# Antibody mutations at the interface with an ArsR family regulator

The target was a DNA-binding transcriptional regulator of the ArsR family, from Actinomycetes.

Target sequence: MSVDAVLGALADPTRRELLDVLAELGQASATTLGARLPVTRQAVMKHLLVLEQAGLVSSWRAGRQVLYQVESGPLEGASRYLSGLASSWDRRLAMLKRVAEQ

Starting antibody Fv, with each chain numbered sequentially: VH: EVQLVESGGGLVQPGRSLTLSCGASGFTFSSYNMHWVRQAPGKGLEWVSGIIIIIDYIGYADSVKGRFIISRDNAKNSLYLHMRSLTAEDTALYYCAKVLRDGDDIDSYFDYWGQGTLVTVSS VL: QSVLTQPPSVSAAPGQKVAISCSGSTSYLERNSASWYQQFPGTAPKLLLYDNNKRPSGIPDRFSGSKSGTSATLGITGLQTGDEAVYFCSTYDFKTLAALFGGGTKLTVL

Predicted starting complex, target first:
């Protein structure tokens, strides 16, 4: 799963809140998540699809319901990417400072 | 009685376009998810595209993405498949299929199928 | 190659029983239920079973289904010559919202 898909999925504050609620509950249906968020069940289902396509949630059928849970792997990958980017910037700034002092 | 009737198939040259239609009757068309499934001669079933009402989602198989457009007209009880840039790999019998449960769900059990319309892509 | 694997063919005598297997990766049949379609030559597929083991109206109870882990099974008892057809297993991918089909199993009644 690409870092671009993960970062795009996380750019929406409702999707981040949905992930936080889902992580708190462990697993939940779209109906249960809709009861915890100020959006419709339809909106929750649309957000869950985006999150699942980014690999940030997974789903399975449990009887008539579909249940969702968070997946930390792609989030951990995006965290490493961002940390690497920050380190790269620090090295570039340190080099520029050295050049300027010369 | 639920009926699905596909039309618009035929012989076309590679690179050309074709629009398939599926006329529906015997159920509340606007309430159901609808899909296209194809079957190449002597081969198995391949899902092509579908409309999932509850989330306003349109999906395409990777093999047709960017070339095919699915649409529906609820006033005419009709499902369409606009196919562009056709190749020999698109030669198949194209079925229109109705999902068993109404569109408040994302289920994908096809309880009614049309008889299919044959698309042959050959030079 | 289909993501759902079925044997290409099975056979048995009239009156006997068969089982047709369908297997996939953990991403598919563990996560969602199986459905089965029957297709006679020159006709459209027909829904035979859904939700692993539920029969639509008009399907006799000699057709049955089960699912365990990454595998689903269609069972047919009291085989009739009229049961000769291709049988497809199917499931749904929650990520792509696509229907997935097995390659089909040709049943011969000898």
């Amino acid at each position: 799963m690409s870092v671009d898909a993960v970062l795009g999925a996380l750019a929406d504050p409702t999707r981040r809140e949905l992930l936080d609620v889902l992580a708190e509950l462990g697993q939940a249906s779209a109906t249960t998540l809709g009861a915890r968020l100020p959006v419709t069940r339809q909106a929750v289902m649309k957000h869950l699809l985006v999150l699942e396509q980014a690999g940030l949630v997974s789903s399975w059928r449990a009887g008539r319901q579909v249940l969702y849970q968070v997946e930390s792997g792609p989030l951990e990958g995006a965290s490493r990417y961002l940390s690497g980017l920050a380190s790269s910037w620090d090295r570039r700034l340190a080099m520029l400072k050295r050049v300027a002092e010369q | 009685e639920v009926q699905l009737v596909e039309s618009g198939g035929g012989l076309v040259q590679p690179g050309r376009s074709l629009t398939l239609s599926c006329g529906a009757s015997g159920f509340t068309f606007s309430s159901y998810n609808m899909h296209w499934v194809r079957q190449a001669p002597g081969k198995g079933l391949e899902w092509v595209s579908g409309i999932i009402i509850i989330i306003d989602y349109i999906g395409y198989a990777d093999s047709v993405k960017g070339r095919f457009i699915i649409s529906r007209d609820n006033a005419k009880n009709s499902l369409y498949l606009h196919m562009r840039s056709l190749t020999a790999e698109d030669t198949a019998l194209y079925y229109c299929a109705k999902v068993l449960r109404d569109g408040d769900d994302i289920d994908s059990y096809f309880d009614y199928w049309g008889q299919g319309t044959l698309v042959t892509v050959s030079s | 190659q289909s993501v759902l694997t079925q044997p290409p063919s099975v056979s048995a005598a009239p009156g006997q029983k068969v089982a047709i297997s369908c297997s996939g990766s953990t991403s598919y049949l563990e996560r969602n239920s199986a459905s089965w379609y029957q297709q006679f030559p020159g006709t459209a597929p027909k829904l035979l079973l859904y939700d692993n083991n539920k029969r639509p109206s008009g399907i006799p109870d000699r057709f049955s289904g089960s699912k365990s882990g990454t595998s689903a099974t269609l069972g047919i008892t009291g085989l009739q010559t009229g049961d000769e057809a291709v049988y497809f297993c199917s499931t749904y991918d929650f990520k792509t919202l696509a229907a997935l089909f097995g390659g089909g199993t040709k049943l011969t009644v000898l």

All structures and binding changes described here were predicted by computer, not measured in the lab.

## CDR-H3 and the light-chain loops

The first mutant combined heavy-chain Asp104→Trp and Ile106→Tyr with light-chain Phe94→Leu, which presumably made it superior to the starting design in predicted binding. In CDR-H3, Asp104 had only grazed target Arg41, whereas Trp104 hydrogen-bonded to it through the backbone. Ile106 had hardly reached target Met45, but Tyr106 packed against it and made a backbone hydrogen bond to target Arg61. An aromatic ring is a good partner for methionine's flexible, nonpolar side chain.

In CDR-L3, the smaller Leu94 kept phenylalanine's contacts with target Ser59, Trp60 and Val66 but left Arg61. Light-chain Asn32 now packed against that arginine, and light-chain Arg31 gained a hydrogen bond to the target's Ser59 backbone. No single mutation could be credited, and all three were carried forward in the running best.

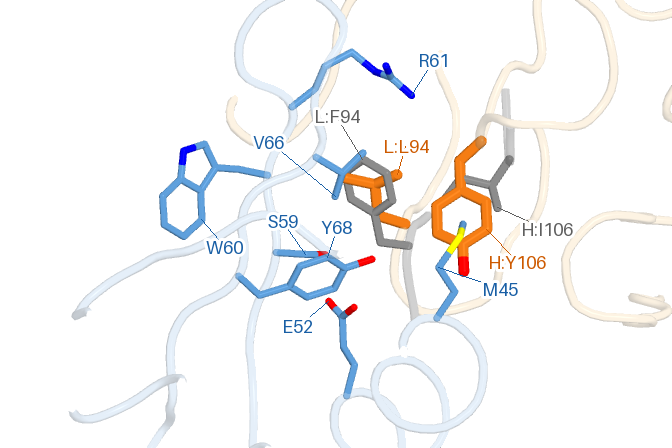
Light-chain Phe94→Leu and heavy-chain Ile106→Tyr near target Met45, Trp60, Arg61 and Val66, with old side chains gray, new ones orange and target residues blue. Here and below, any dashes link polar atoms that lie close in one sampled model; the text goes by what most predictions agree on, which may be fewer bonds.

Heavy-chain Ile58→Leu, together with light-chain Glu30→Arg and Arg31→Lys, was predicted to strengthen binding. Neither heavy-chain position 58 in CDR-H2 nor light-chain position 30 in CDR-L1 touched the target steadily, before or after. Lys31, like the arginine, lay against target Trp60 and paired backbone to backbone with target Arg61, although the hydrogen bond to Ser59 was gone. The contacts did not explain the gain. This mutant became the running best.

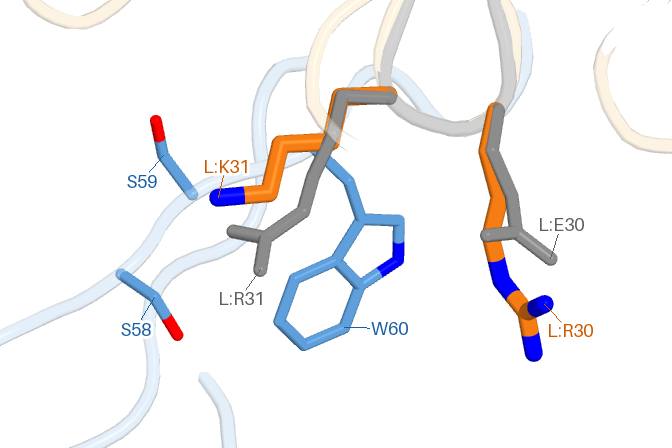
Light-chain Arg31→Lys and Glu30→Arg, with target Ser58, Ser59 and Trp60.

## Contacts with the target's helix and strands

Heavy-chain Asp56→Pro was computed to be highly unfavorable for binding. This CDR-H2 aspartate had formed a salt bridge with Lys46 on a target helix, and the mutant could not be placed reliably on the target. Proline removes both the charge and the backbone NH, and it restricts the loop's shape, so any of these effects could have been responsible. Asp56 stayed.

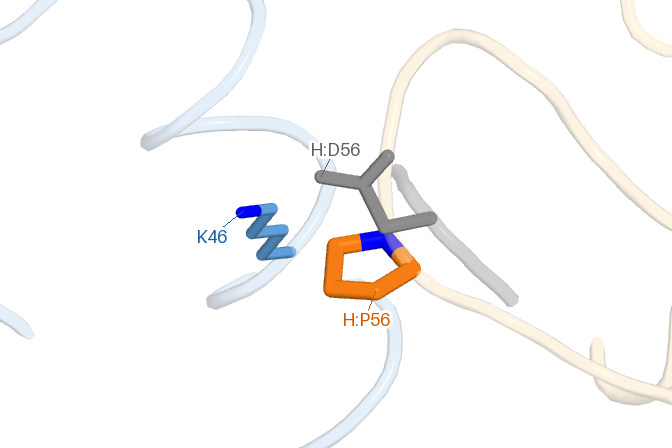
Heavy-chain Asp56→Pro beside target Lys46, with the mutant laid onto the earlier design's pose.

Next came a mutant carrying heavy-chain Tyr106→Phe with light-chain Leu94→Asn and Leu97→Ile, which fell far short of the running best in predicted binding. Its position on the target was uncertain, and it was dropped. Tyr106 had rested on target Met45, Leu94 on target Ser59, Trp60 and Val66, and Leu97 on target Leu49. Asparagine's polar amide may have suited the largely nonpolar strand patch poorly, but the lost hydroxyl and isoleucine's different branching could also have mattered.

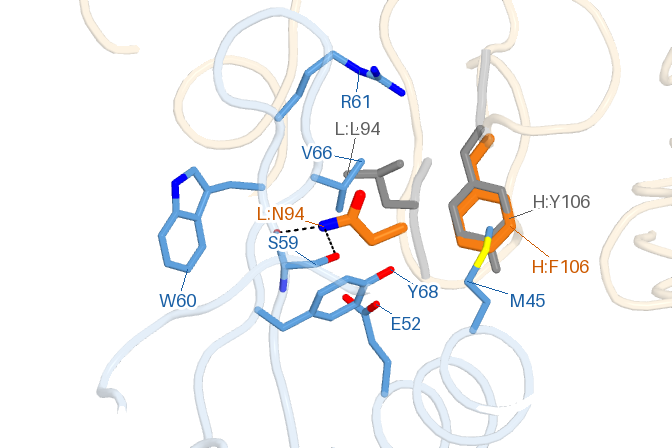
Light-chain Leu94→Asn and heavy-chain Tyr106→Phe, with target Met45, Ser59, Trp60, Arg61 and Val66.

In terms of modelled binding, the heavy-chain reversion Trp104→Asp left the binder about on par with the running best. Aspartate kept the backbone hydrogen bond to target Arg41 and replaced tryptophan's packing with a salt bridge. Elsewhere, heavy-chain Asp107 lost its salt bridge to target Arg61, and light-chain Leu94 slipped off target Ser59.

Arginine offers both a flat surface and a positive charge, which may be why a ring and an acid served similarly. The result suggested that tryptophan had not been the main source of the first mutant's gain. Trp104 was nevertheless retained.

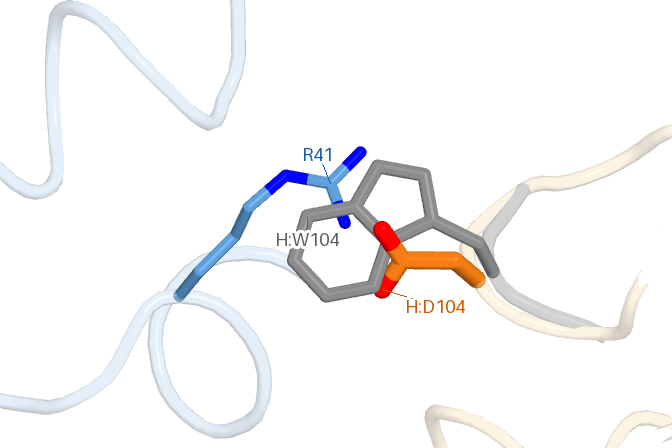
Heavy-chain Trp104→Asp beside target Arg41.

Heavy-chain Tyr106→Arg was predicted to weaken binding greatly. Arginine preserved the packing on target Met45 and the backbone hydrogen bond to target Arg61, and even added a hydrogen bond to target Tyr68. However, neighboring heavy-chain Asp105 switched its salt bridge from target Arg41 to Arg64. A positive charge may have been unwelcome on this arginine-rich surface, and a flexible side chain may have supported the loop less well than a ring. An added hydrogen bond was no guarantee of improvement, and Tyr106 remained.

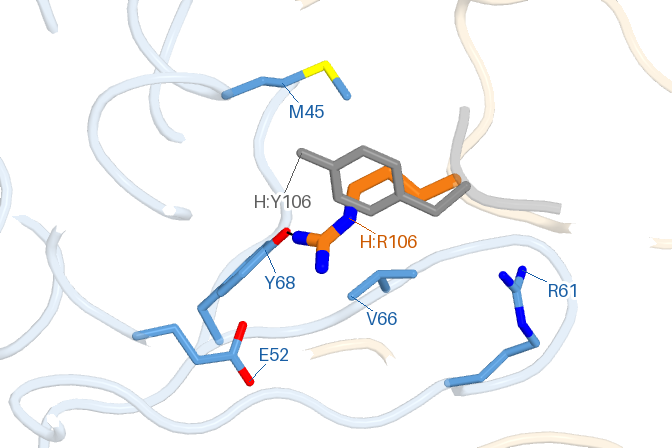
Heavy-chain Tyr106→Arg among target Met45, Glu52, Arg61, Val66 and Tyr68.

Light-chain Lys31→Ser was strongly unfavorable for predicted binding, and the model found no dependable arrangement of the complex. Serine could in principle have kept the backbone pairing with target Arg61, but it lacks the length and charge with which lysine, and arginine before it, had met target Trp60. A long, positive side chain can lie along a tryptophan ring and attract its electrons, so that contact probably mattered. Lys31 was kept.

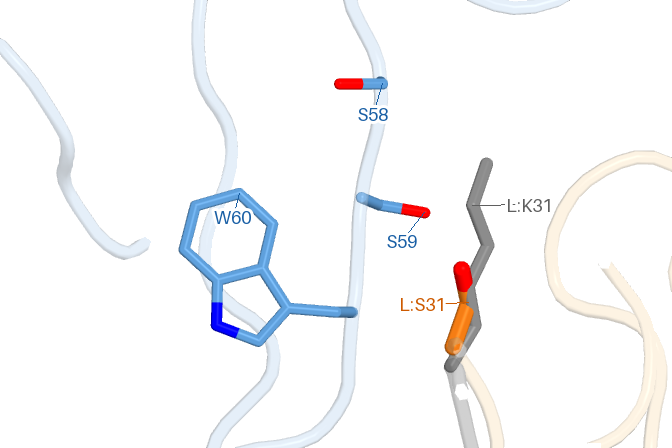
Light-chain Lys31→Ser next to target Ser58, Ser59 and Trp60.

A mutant bearing light-chain Lys31→Asn, Leu94→Phe and Leu97→Phe underperformed the running best by a wide margin in computed binding. It had no trustworthy pose and was set aside. Asparagine again put a short, neutral side chain opposite target Trp60, consistent with the serine result. Phe94 had been accommodated on the target's strands in the starting design, while Phe97 added bulk where leucine had met target Leu49. Their separate effects were unknown.

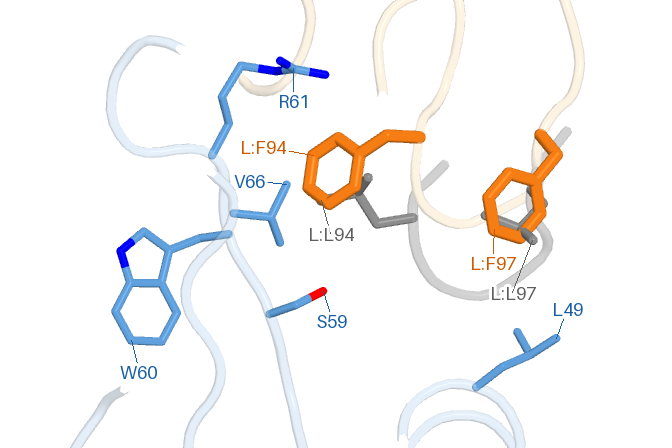
Light-chain Leu94→Phe and Leu97→Phe, with target Leu49, Ser59, Trp60, Arg61 and Val66.

## Charged and aromatic side chains across the interface

For predicted binding, heavy-chain Asp107→Glu with light-chain Asp51→Leu and Lys95→Arg made the binder far inferior to the running best. Asp107 had formed a salt bridge with target Arg61, and Asp51 in CDR-L2 had brushed target Arg64. Lys95 had lain against target Glu52 and Gln53, with a backbone hydrogen bond to the latter. The glutamate and arginine preserved charge but changed reach, while the leucine removed an acid near a basic residue. Without a reliable pose, the cause stayed unclear, and none was adopted.

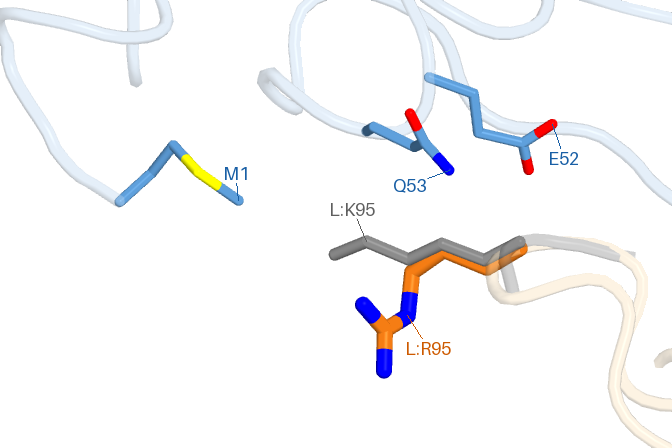
Light-chain Lys95→Arg near target Met1, Glu52 and Gln53.

Heavy-chain Tyr106→Phe, now on its own, was predicted to weaken binding, though less severely than arginine had. The ring still packed on target Met45, and the backbone still bonded to target Arg61. Yet target Arg41 lost its backbone hydrogen bond from heavy-chain Trp104 and its salt bridge with heavy-chain Asp105. Tyrosine's hydroxyl may therefore have helped position CDR-H3 indirectly, and tyrosine was retained. Both single mutations at this position had cost Asp105 its link to Arg41.

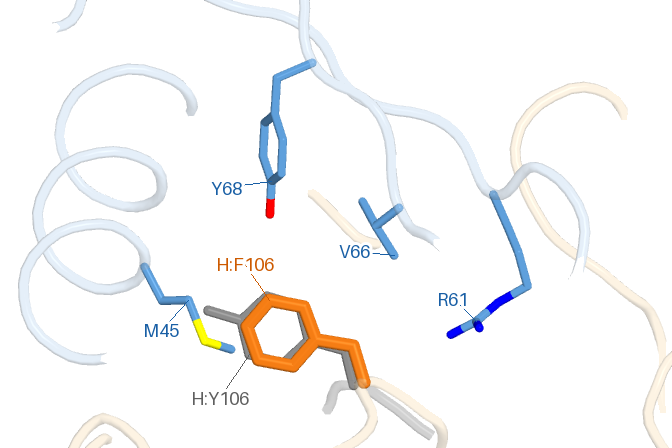
Heavy-chain Tyr106→Phe among target Met45, Arg61, Val66 and Tyr68.

The heavy-chain combination Asp105→Thr, Tyr106→Phe and Asp107→Val was modelled as very unfavorable for binding, with no well-defined placement on the target. It removed the acids that had paired with target Arg41 and Arg61, along with the tyrosine hydroxyl. Since phenylalanine alone had cost less, replacing the aspartates probably added to the damage, although their shares could not be separated. The running best was unchanged.

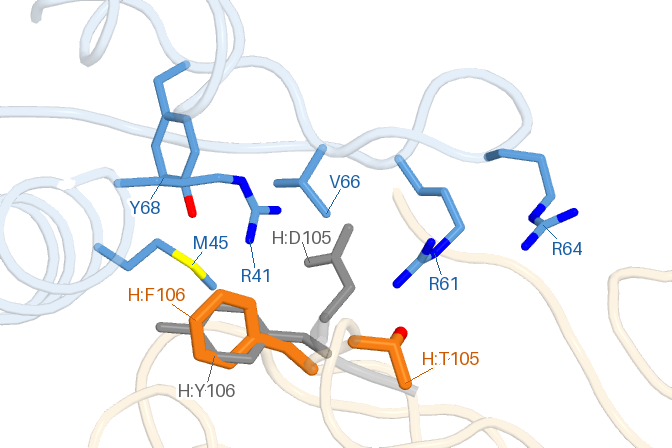
Heavy-chain Tyr106→Phe and Asp105→Thr laid onto the earlier design's pose, with target Arg41, Met45, Arg61 and Arg64.

The binder carrying heavy-chain Tyr57→Leu and Arg101→Phe with light-chain Lys95→Val trailed far behind the running best in predicted binding. Arg101 in CDR-H3 had packed against target Arg64 despite their like charges, so a neutral ring might have eased repulsion. But leucine shrank the CDR-H2 side chain covering target Leu49, and valine removed the long, positive side chain beside target Glu52 and Gln53. The complex was too uncertain to show which change mattered, and all were discarded.

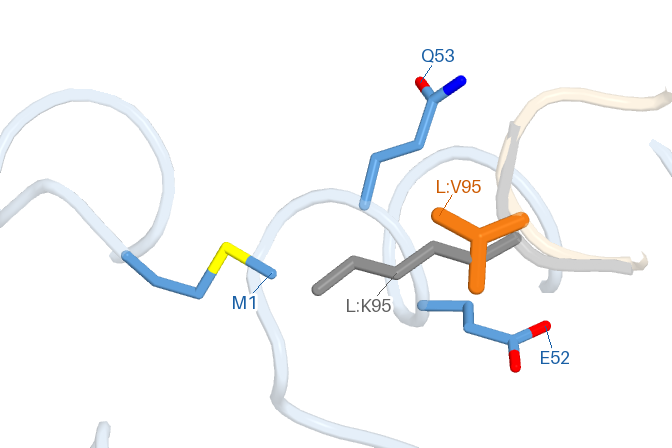
Light-chain Lys95→Val near target Met1, Glu52 and Gln53.

Heavy-chain Asp56→Gln with light-chain Asn32→Tyr and Leu94→Glu left the binder much inferior to the running best in expected binding. Glutamine could not reproduce the salt bridge to target Lys46. Tyrosine put a large ring where a compact CDR-L1 amide had hydrogen-bonded to and packed against target Arg61, and glutamate brought a charge to the Trp60 and Val66 patch. Each was a plausible liability, but no convincing pose emerged to distinguish them, and the mutant was dropped.

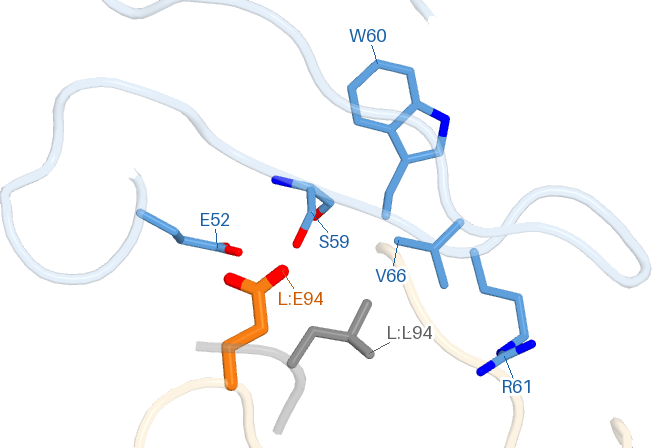
Light-chain Leu94→Glu laid onto the earlier design's pose, with target Ser59, Trp60, Arg61 and Val66.

Heavy-chain Trp104→Phe, combined with light-chain Ser33→Thr and Leu94→Arg, was computed to weaken binding sharply. The mutant's placement was unreliable, and it was not kept. Position 104, beside target Arg41, had already tolerated a larger chemical change, and Ser33 in CDR-L1 had only skimmed target Arg61. Suspicion thus fell on Arg94, a bulky cation replacing leucine's contact with target Trp60 and Val66, although it was never tested alone.

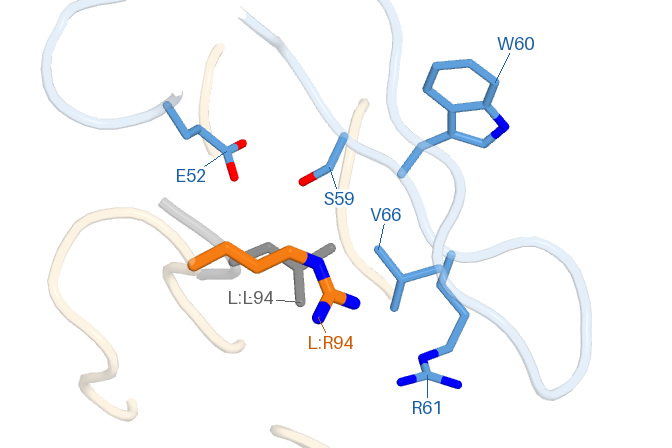
Light-chain Leu94→Arg, with target Glu52, Ser59, Trp60, Arg61 and Val66.

## CDR-H3 and the target loop at Arg64

Heavy-chain Gly103→Asp was favorable for predicted binding. Glycine had made no lasting contact with the target, whereas aspartate engaged target Arg64 through a salt bridge and a backbone hydrogen bond. Heavy-chain Arg101 no longer pressed against that arginine, so an attractive pairing replaced a repulsive one.

The neighbors adjusted too. Heavy-chain Trp104 gave up its hydrogen bond to target Arg41 and packed on target Gly63 and Arg64, while heavy-chain Asp105 gained a backbone hydrogen bond to target Arg61. The benefit probably came from both better charge matching and a reseated loop. This mutant became the running best.

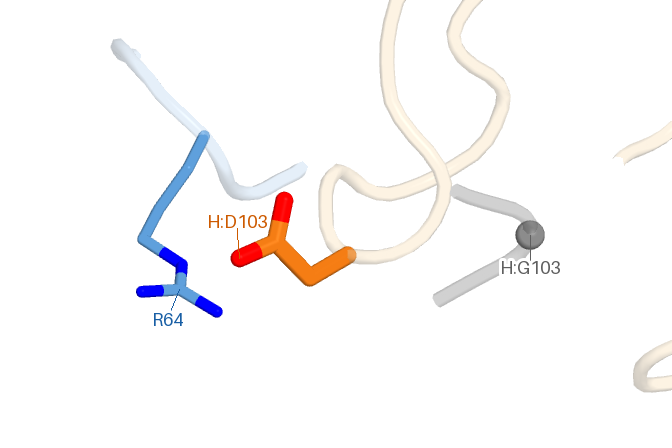
Heavy-chain Gly103→Asp beside target Arg64, with the previous binder laid onto the new pose.

A mutant with heavy-chain Ile54→Arg, Asp103→Tyr and Asp107→Asn performed far below the running best in predicted binding and could not be positioned with confidence. Ile54 in CDR-H2 had packed on target Met45 and made a backbone hydrogen bond to target Gln42, so arginine introduced charge at a nonpolar contact. Tyr103 gave up the salt bridge to target Arg64. Asp107 had by then only a marginal contact with target Arg61, making the other two mutations likelier causes. None was carried forward.

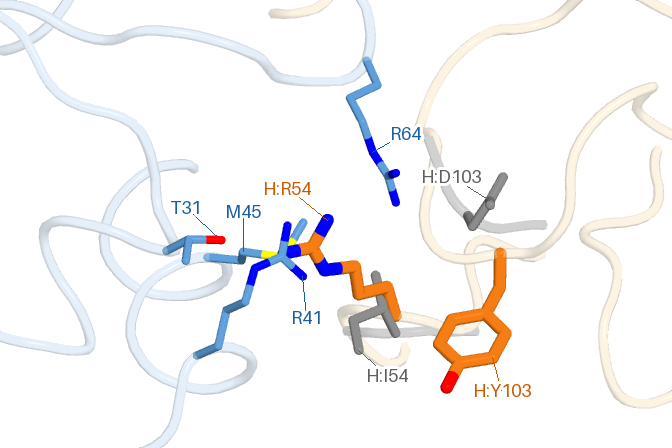
Heavy-chain Ile54→Arg and Asp103→Tyr laid onto the earlier design's pose, with target Thr31, Arg41, Met45 and Arg64.

## The assembled interface

The best design overall was the Gly103→Asp mutant, which also carried heavy-chain Ile58→Leu, Asp104→Trp and Ile106→Tyr and light-chain Glu30→Arg, Arg31→Lys and Phe94→Leu. It was predicted to bind far better than the starting design, with a confidently modelled interface.

Final sequence: VH: EVQLVESGGGLVQPGRSLTLSCGASGFTFSSYNMHWVRQAPGKGLEWVSGIIIIIDYLGYADSVKGRFIISRDNAKNSLYLHMRSLTAEDTALYYCAKVLRDDWDYDSYFDYWGQGTLVTVSS VL: QSVLTQPPSVSAAPGQKVAISCSGSTSYLRKNSASWYQQFPGTAPKLLLYDNNKRPSGIPDRFSGSKSGTSATLGITGLQTGDEAVYFCSTYDLKTLAALFGGGTKLTVL

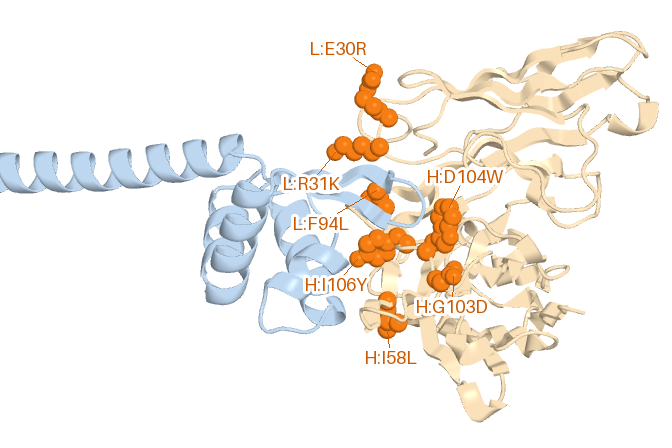
The whole final complex, with the target pale blue, the binder pale orange and side chains that differ from the start as orange spheres.

Against the target's arginines, the predictions favored an acidic CDR-H3. Heavy-chain Asp103 paired with target Arg64, while heavy-chain Asp105 paired with Arg41 and also contacted Arg61 and the stretch from Arg64 to Val66. Heavy-chain position 106 preferred tyrosine over phenylalanine or arginine against target Met45. Position 104 accepted tryptophan or aspartate, at least before Asp103 was introduced.

Along the target's helix, the favored design kept nonpolar packing, with heavy-chain Ile54 and Ile55 on Met45 and both heavy-chain Tyr57 and light-chain Leu97 on Leu49. Heavy-chain Asp56 supplied a polar contact, finally with target Gln42 rather than Lys46, and light-chain Lys95 met Glu52 and Gln53. On the strands, the predictions favored a long, positive side chain at light-chain position 31 against Trp60, with Asn32 beside Arg61 and Leu94 on Trp60 and Val66.

The clearest changes to avoid were proline at heavy-chain position 56, arginine or phenylalanine at heavy-chain 106, and serine at light-chain 31. On weaker evidence, drawn only from combined mutations, the predictions also disfavored polar or charged residues at light-chain 94 and removal of the CDR-H3 aspartates that faced the target's arginines.